The target was a transcriptional regulator from Cyanophyceae, possibly a single domain of the full protein. The site was a mostly helical surface bearing both acidic and hydrophobic side chains.

Target sequence: MNNSNAYIELLKSFPPRPITVESELIATQETSDSLLDKGELTPDECDYLNLLGMLVYEYEQTLEPIPDIYGVELLNALI

Starting antibody Fv: VH: EVQLVESGGGLVQPGGSLRLSCAASGFTLSRYDMSWVRQAPGKGLEWVSVIYRTGSTRYADSVKGRFTISRHNSKNTLYLQMNSLRAEDTAVYYCARLGHERDVWGQGTTVTVSS VL: DIVMTQSPSFLSASVGDRVTITCRASQGIFSPFLAWYQQKPGKAPKLLIYAASSLQSGVPSRFSGSGSGTEFTLTISSLQPEDFATYYCQQDQVFYRVTFGQGTKLEIK

Co-folded model of the target and the binder:
């Protein structure tokens, strides 16, 4: 783990947290896009992006495959 | 059955434009990250662009500023608008849903950029 | 970008041989983001191995993947006639652009 001043400032600017809803995913992606738009990244920025990426990965693992027929449509098909 | 079918390839002069389409069936395209991957004749695979299910987009450096990925959700169709085409853009272009066990590829559409 | 380098680029082998293809990454790759593809002429790539070592449904068990960090291998334990193809490793680490290895062409002797 790299705990330099620059890395600490990244953590403070957008504190990484487990993602539980889509709005949190979107905010995480926007932060990552903003950082990538800078161009060349420092090692600290790469580490921070990797951290955010693991949080996105974990959230997406909790999403089940969603059939195109779901809920009300499935019930109607059974009736 | 999950399918991706590309179209819109053809012969175009350098500096020209083309729009590729990818019709998805068997799944809702906007629920997945969708990519374009290309392969020049006799060469390896090169990722070109992605549109995430959130709507955010990313591009390879070789195409950034010239290509635009988009989708039309009610048509269940992915697009690649290619402007300012160069000879090095000549390739087979694949539409793909990349990801673990849910990986899906189309059969590709050929773009040839030649004088 | 994470550069993926395969070796060898070209391999000639006989039916029944054990074949190993190596992929090296320019920086560490988390195993969930490493995949192997097979491509036959005129066809789209077909996923063989995902998450470095997980066998995709419908892929014969003679294919296996291993490795971690910066070095990964694809092994075919007993080569069959239908295995002659080009093989690519691929990384899709979150937020990095997807990159592929340059490919390994496997031909029959």
């Amino acid at each position: 783990m790299n705990n330099s001043n620059a890395y600490i400032e990244l953590l403070k600017s957008f504190p990484p947290r487990p993602i539980t809803v889509e709005s949190e995913l979107i905010a995480t992606q926007e932060t990552s896009d903003s950082l990538l738009d800078k161009g060349e990244l420092t090692p600290d920025e790469c580490d921070y992006l990797n951290l955010l990426g693991m949080l996105v990965y974990e959230y997406e693992q909790t999403l089940e495959p969603i059939p195109d027929i779901y809920g009300v449509e499935l019930l109607n098909a059974l009736i | 059955e999950v399918q991706l079918v590309e179209s819109g390839g053809g012969l175009v002069q350098p500096g020209g434009s083309l729009r590729l389409s990818c019709a998805a069936s068997g799944f809702t395209l906007s629920r997945y990250d969708m990519s374009w991957v290309r392969q020049a004749p006799g060469k390896g695979l090169e990722w070109v662009s992605v549109i995430y299910r959130t709507g955010s987009t990313r591009y390879a450096d070789s195409v950034k500023g010239r290509f635009t990925i988009s989708r039309h959700n009610s048509k269940n169709t992915l697009y690649l608008q290619m402007n300012s085409l160069r000879a090095e853009d000549t390739a087979v272009y694949y539409c793909a849903r990349l990801g673990h066990e849910r990986d899906v590829w189309g059969q590709g559409t050929t773009v040839t950029v030649s004088s | 970008d994470i550069v993926m380098t395969q070796s060898p680029s070209f391999l000639s082998a006989s039916v029944g041989d054990r074949v190993t293809i190596t992929c090296r990454a320019s920086q560490g790759i988390f195993s969930p983001f490493l995949a192997w593809y097979q491509q036959k002429p005129g066809k789209a790539p077909k996923l063989l191995i995902y998450a470095a070592s997980s066998l995709q449904s419908g892929v014969p068990s003679r294919f296996s993947g291993s490795g971690s960090g910066t070095e990964f291998t694809l092994t075919i334990s007993s080569l069959q006639p239908e295995d002659f193809a080009t093989y690519y490793c691929q990384q899709d680490q979150v937020f990095y652009r997807v990159t592929f290895g340059q490919g390994t062409k496997l031909e029959i002797k």

Nothing was tested at the bench, so all structures and effects on binding were computed. Antibody residues carry H: (heavy chain) or L: (light chain), and unprefixed residues belong to the target. Numbering is sequential along each chain and follows no antibody scheme. The starting Fv, the first baseline, had no reliably modelled binding position.

## Design 1: H:T54V, H:R102N, L:F30Y

When H:T54V, H:R102N and L:F30Y were introduced, predicted binding weakened. The changes removed a hydroxyl from CDR-H2, removed a positive charge from CDR-H3 and added a hydroxyl to CDR-L1. Neither version settled convincingly on the target, so contacts could not explain the loss. The baseline stayed.

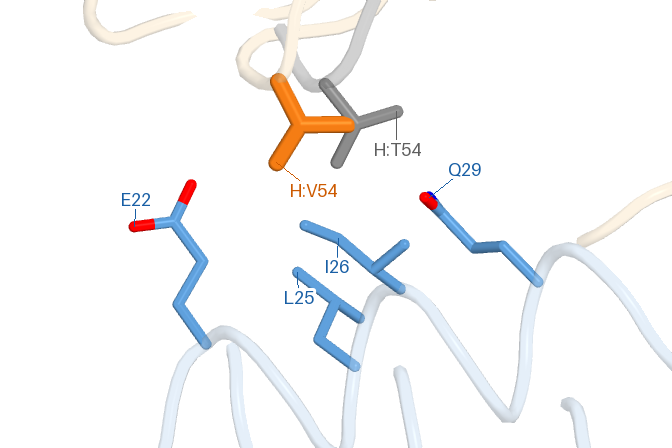
H:T54V near Glu22, Leu25, Ile26 and Gln29, with the old side chain gray, the new one orange and target residues blue. Each close-up shows one of several predicted models, with close polar atoms joined by dashes; only those that persist from model to model count as bonds in the text.

## Design 2: H:R53K, H:T54M, H:R102Y

Once H:R53K, H:T54M and H:R102Y were made, the Fv became a weaker predicted binder. Lysine kept the charge at H:53, methionine lengthened H:54, and tyrosine replaced a charge with a ring in CDR-H3. Placement remained too uncertain to interpret, and the changes were dropped.

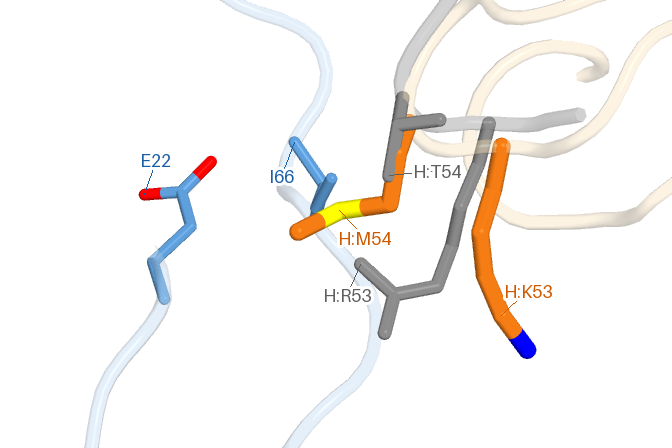
H:T54M and H:R53K with Glu22 and Ile66, the old binder laid onto the new pose.

## Design 3: L:Q93F, L:Y96R

The variant carrying L:Q93F and L:Y96R was compared with the baseline, and its predicted binding was better. These CDR-L3 positions now had definable contacts: L:Arg96 lay against Gln29 and Leu36, while L:Phe93 grazed Gly53. Arginine plausibly suited an acidic neighborhood, its long stem also able to rest on leucine, but neither change was tested alone. This became the baseline.

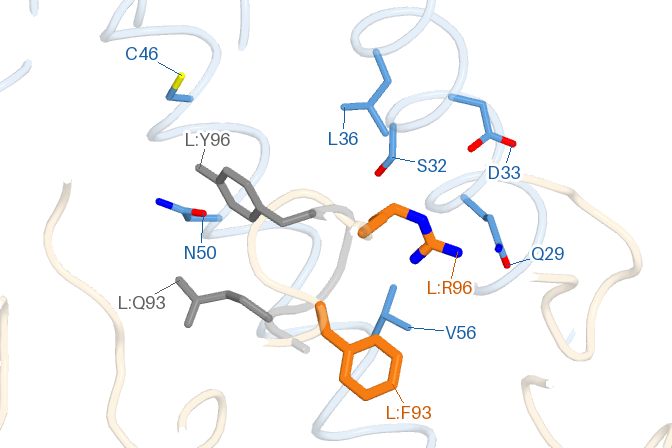
L:Y96R and L:Q93F with Gln29, Ser32, Asp33, Leu36, Cys46, Asn50 and Val56.

## Design 4: L:F33Q, L:F95D

Following L:F33Q and L:F95D, the Fv was predicted to bind more weakly. L:Phe33 in CDR-L1 had rested on Gly53 and Tyr57, and L:Phe95 in CDR-L3 on Cys46 and Leu49. With both rings replaced by polar groups, the Fv no longer docked reliably. Lost hydrophobic packing was a likely cause, though the share of each change was unknown. Both phenylalanines were retained.

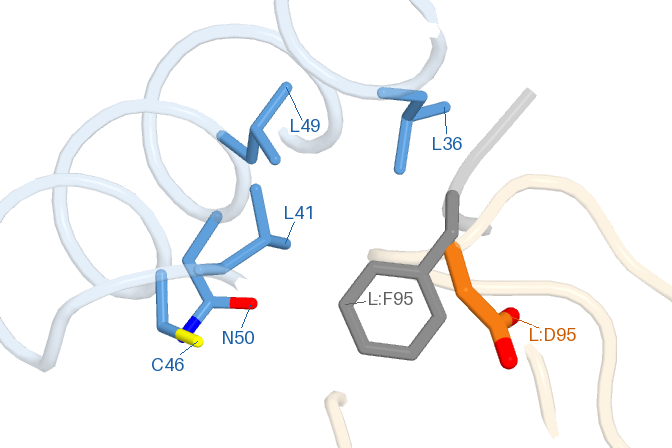
L:F95D with Leu36, Leu41, Cys46, Leu49 and Asn50.

## Design 5: H:G99K

The computed verdict on H:G99K was a probable gain in affinity. H:Gly99 in CDR-H3 had made no lasting contact, and the lysine only brushed Glu60. However, H:Arg53 gained a salt bridge to Glu60, an unfavorable approach of H:Asp33 to that glutamate disappeared, and H:Val2 met Asp68. The added positive charge probably improved the electrostatics around Glu60. It was carried forward.

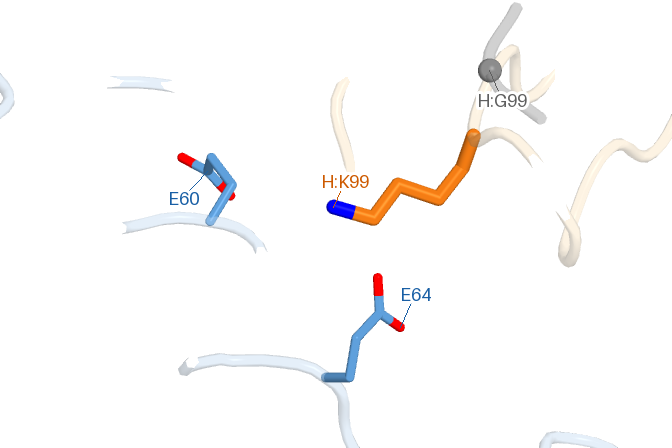
H:G99K with Glu60 and Glu64.

## Design 6: H:R97K, L:P32K

Introducing H:R97K and L:P32K left predicted binding essentially unchanged. At the base of CDR-H3, lysine traded the arginine's salt bridge with Asp68 for packing on Ile66. H:Val2 and H:Tyr32 also lost Asp68, and H:Asp33 again approached Glu60. In CDR-L1, lysine leaned on Tyr57 as proline had. The Asp68 contacts therefore seemed dispensable. The baseline stood.

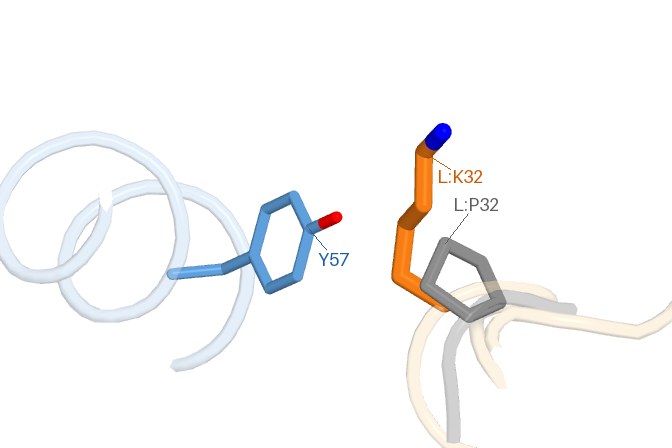
L:P32K with Tyr57.

## Design 7: H:H100Y, H:R102F

With H:H100Y and H:R102F in CDR-H3, the Fv became a weaker binder in the model. Tyrosine kept the histidine's packing on Tyr57 and added packing and a hydrogen bond with Glu60. Phenylalanine lost the arginine's faint contact with Pro65 through Asp68.

The Fv also shifted. CDR-H2 gained hydrogen bonds to Gln29 and Glu22, but H:Arg53 lost its Glu22 salt bridge, H:Asp61 neared the like-charged Asp37, and H:Val2 and H:Tyr32 left Asp68. Poorer charge pairing may have outweighed the new bonds. The pair was discarded.

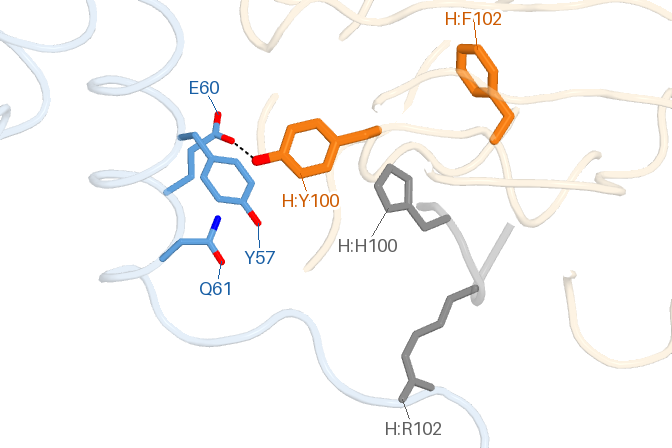
H:H100Y and H:R102F with Tyr57, Glu60 and Gln61, the old binder laid onto the new pose.

## Design 8: H:Y52D, L:V94L, L:F95Y

The H:Y52D, L:V94L and L:F95Y variant was judged equivalent to the baseline in predicted binding. H:Asp52 skimmed Gln29, where tyrosine had made no stable contact. L:Leu94 covered Gly53, Val56 and Tyr57, whereas valine had covered Leu49 and Gly53. L:Tyr95 gave up the phenylalanine's packing on Leu36, Leu41 and Leu49. Elsewhere, L:Phe30 reached Gly53 and L:Arg97 reached Leu36, while L:Phe33 left Tyr57. Gains and losses apparently balanced, and nothing was kept.

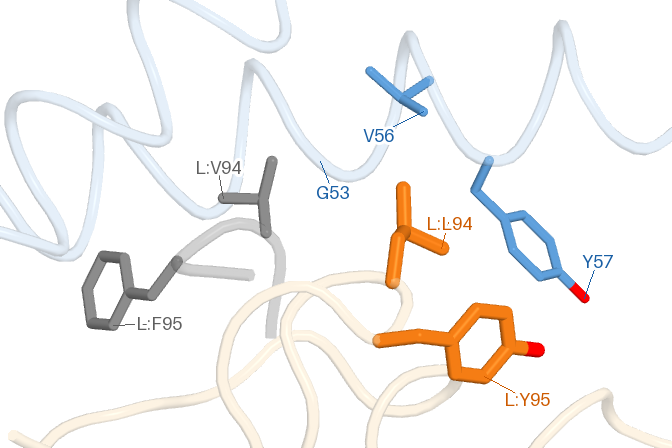
L:V94L and L:F95Y with Gly53, Val56 and Tyr57, the old binder laid onto the new pose.

## Design 9: H:S56R, L:F93Q, L:R96Y

After H:S56R, L:F93Q and L:R96Y, modelled binding was weaker. In CDR-H2, arginine formed salt bridges with Glu30 and Asp33, where serine had no persistent partner. The two light-chain reversions exchanged L:Phe93 packing on Leu49 and Asn50 for a hydrogen bond to Asn50, and the L:Arg96 salt bridge with Asp33 for tyrosine packing on Leu36 and Leu49. The result agreed with design 3 in favoring the Phe/Arg pair, though H:Arg56 could also have contributed to the loss. The baseline was unchanged.

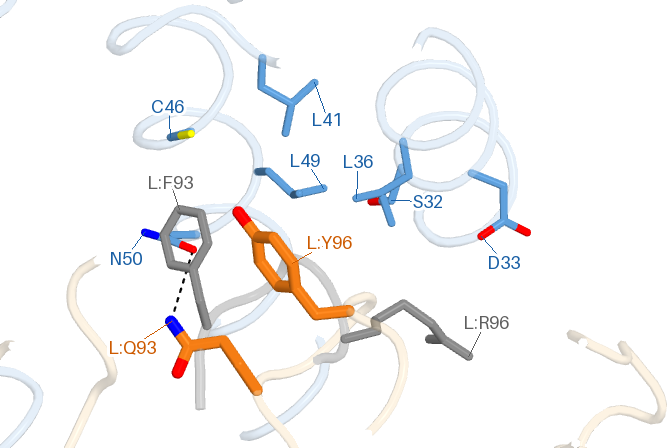
L:R96Y and L:F93Q with Ser32, Asp33, Leu36, Leu41, Cys46, Leu49 and Asn50.

## Design 10: H:R102K

H:R102K probably made no real difference to predicted affinity. Lysine swapped the arginine's glancing contact with Pro65 through Asp68 for a salt bridge to Glu64, while H:Val2, H:Tyr32 and H:Arg97 all released Asp68. One acidic partner seemed to substitute for another. The change was not adopted here.

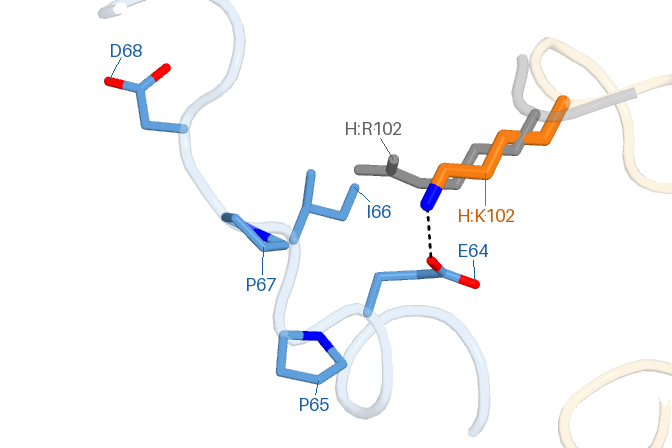
H:R102K with Glu64, Pro65, Ile66, Pro67 and Asp68.

## Design 11: H:R31K, L:F33Y

When H:R31K and L:F33Y were added, computed binding stayed about level. Neither residue at H:31, in CDR-H1, held a contact. L:Tyr33 preserved the ring packing on Tyr57 and hydrogen-bonded to the backbone of Gly53, against which phenylalanine had packed. H:Tyr32 lost its bond to Asp68. Either ring appeared acceptable at L:33, and the baseline remained.

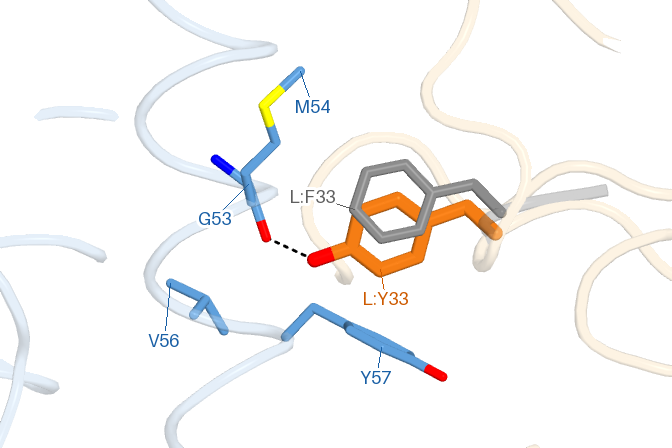
L:F33Y with Gly53, Met54, Val56 and Tyr57.

## Design 12: L:R97P

Once L:R97P was introduced, the Fv became a tighter predicted binder. Neither residue at this CDR-L3 position consistently touched the target, but the Fv moved. H:Tyr52 and H:Thr54 closed onto Gln29, the threonine adding a hydrogen bond. L:Arg96 lost Gln29 and its Asp33 salt bridge, and L:Gln27 left Cys46. Proline restricts the backbone, so it may have acted indirectly by shaping the loop. This became the baseline.

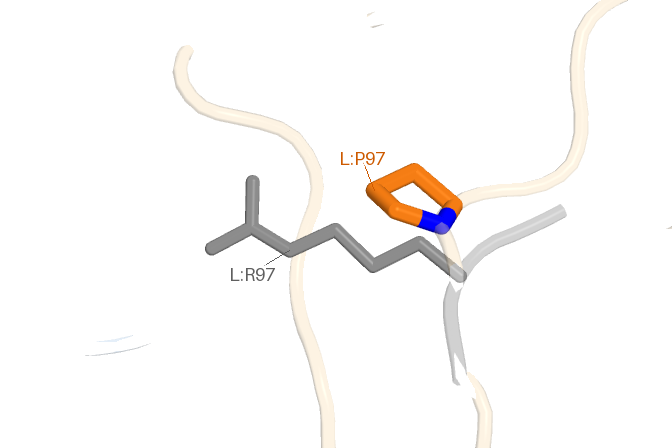
L:R97P, with no target residue close enough to draw.

## Design 13: H:R102K, L:D92N, L:F93L

Against that baseline, the H:R102K, L:D92N and L:F93L variant had better predicted binding. H:Lys102 lost the arginine's Asp68 salt bridge and its hydrogen bond to the Ile66 backbone, and H:Arg31 left Ile66. L:Leu93 only grazed Asn50, where phenylalanine had packed on Asn50 and Gly53. L:92 made no regular contact before or after.

The new contacts lay elsewhere: H:Lys99 bridged to Glu60, and L:Arg96 packed on Cys46. Removing the L:Asp92 charge may have helped against an acidic target, but no change was isolated on this baseline. All three were kept.

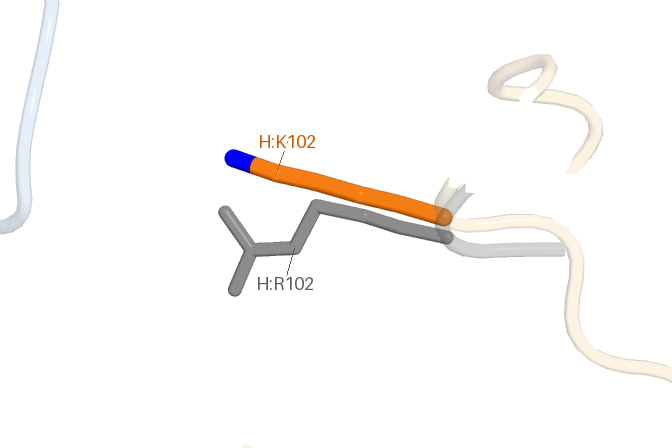
H:R102K, the old binder laid onto the new pose, with no target residue close enough to draw.

## Design 14: H:E101D

Following H:E101D, the Fv was expected to bind about as strongly as before. This shortened a CDR-H3 side chain while keeping its charge, and neither form engaged the target. L:Phe95 picked up Leu49 without evident benefit. Glutamate was retained.

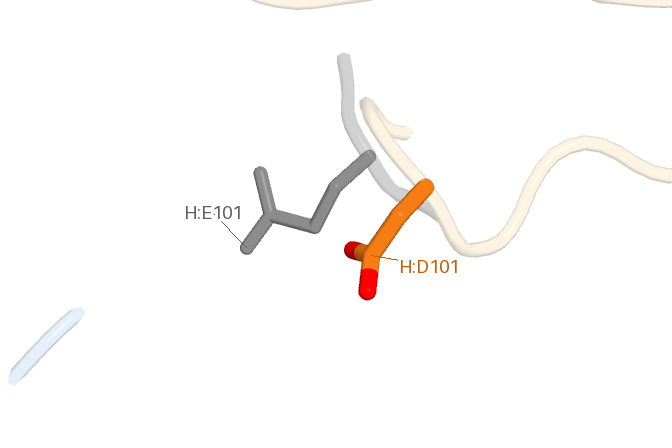
H:E101D, with no target residue close enough to draw.

## Design 15: H:R58T

The model's reading of H:R58T was a large loss in affinity. H:Arg58 in CDR-H2 had both packed on Leu36 and formed a salt bridge with Asp37. Threonine, short and neutral, lost the bridge and scarcely reached Leu36. L:Phe30 also left Asn50, while H:Arg31 regained Ile66. This single change suggested that the arginine's reach and charge made it an anchor, and it was retained.

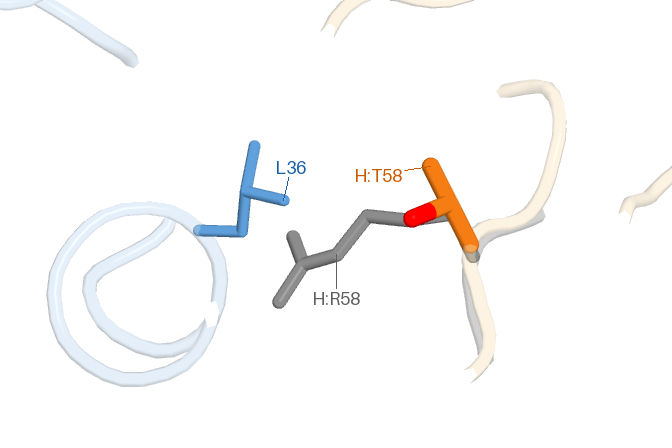
H:R58T with Leu36, the old binder laid onto the new pose.

## The resulting Fv

Design 13 was the best overall, with a confidently modelled interface and far better predicted binding than the start. It carried H:G99K, H:R102K, L:D92N, L:Q93L, L:Y96R and L:R97P.

Final sequence: VH: EVQLVESGGGLVQPGGSLRLSCAASGFTLSRYDMSWVRQAPGKGLEWVSVIYRTGSTRYADSVKGRFTISRHNSKNTLYLQMNSLRAEDTAVYYCARLKHEKDVWGQGTTVTVSS VL: DIVMTQSPSFLSASVGDRVTITCRASQGIFSPFLAWYQQKPGKAPKLLIYAASSLQSGVPSRFSGSGSGTEFTLTISSLQPEDFATYYCQQNLVFRPVTFGQGTKLEIK

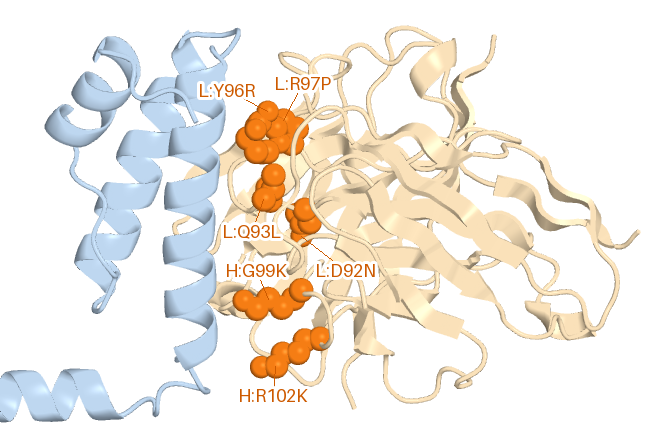
The final complex, target pale blue and binder pale orange, with side chains that differ from the start as orange spheres.

## What the predictions favored

The predictions favored long, positive side chains facing the target's acids: H:Arg58 at Asp37 and Leu36, H:Lys99 at Glu60, and H:Arg53 at Glu22 and Glu60. The first two had support from single changes. Small hydroxyl residues fitted alongside, with H:Thr54 bonding to Gln29 and H:Ser56 to Asp33, while H:Tyr52 packed on Gln29.

The light chain supplied mostly nonpolar cover. L:Phe30, L:Pro32 and L:Phe33 spanned Asn50, Met54 and Tyr57, L:Val94 met Gly53 and Val56, and L:Phe95 lay between the Thr28–Ser32 and Leu52–Val56 stretches. L:Arg96 packed on Cys46 and Leu49 and hydrogen-bonded to Asn50. Proline was preferred to arginine at L:97 despite making no contact.

The predictions argued against shortening and neutralizing H:Arg58, and against replacing both L:33 and L:95 rings with polar groups. Like-charge approaches also looked worth avoiding, although H:Asp33 remained near Glu60 in the final model. Contacts with Asp68 appeared optional, and extra hydrogen bonds or salt bridges did not reliably improve a design.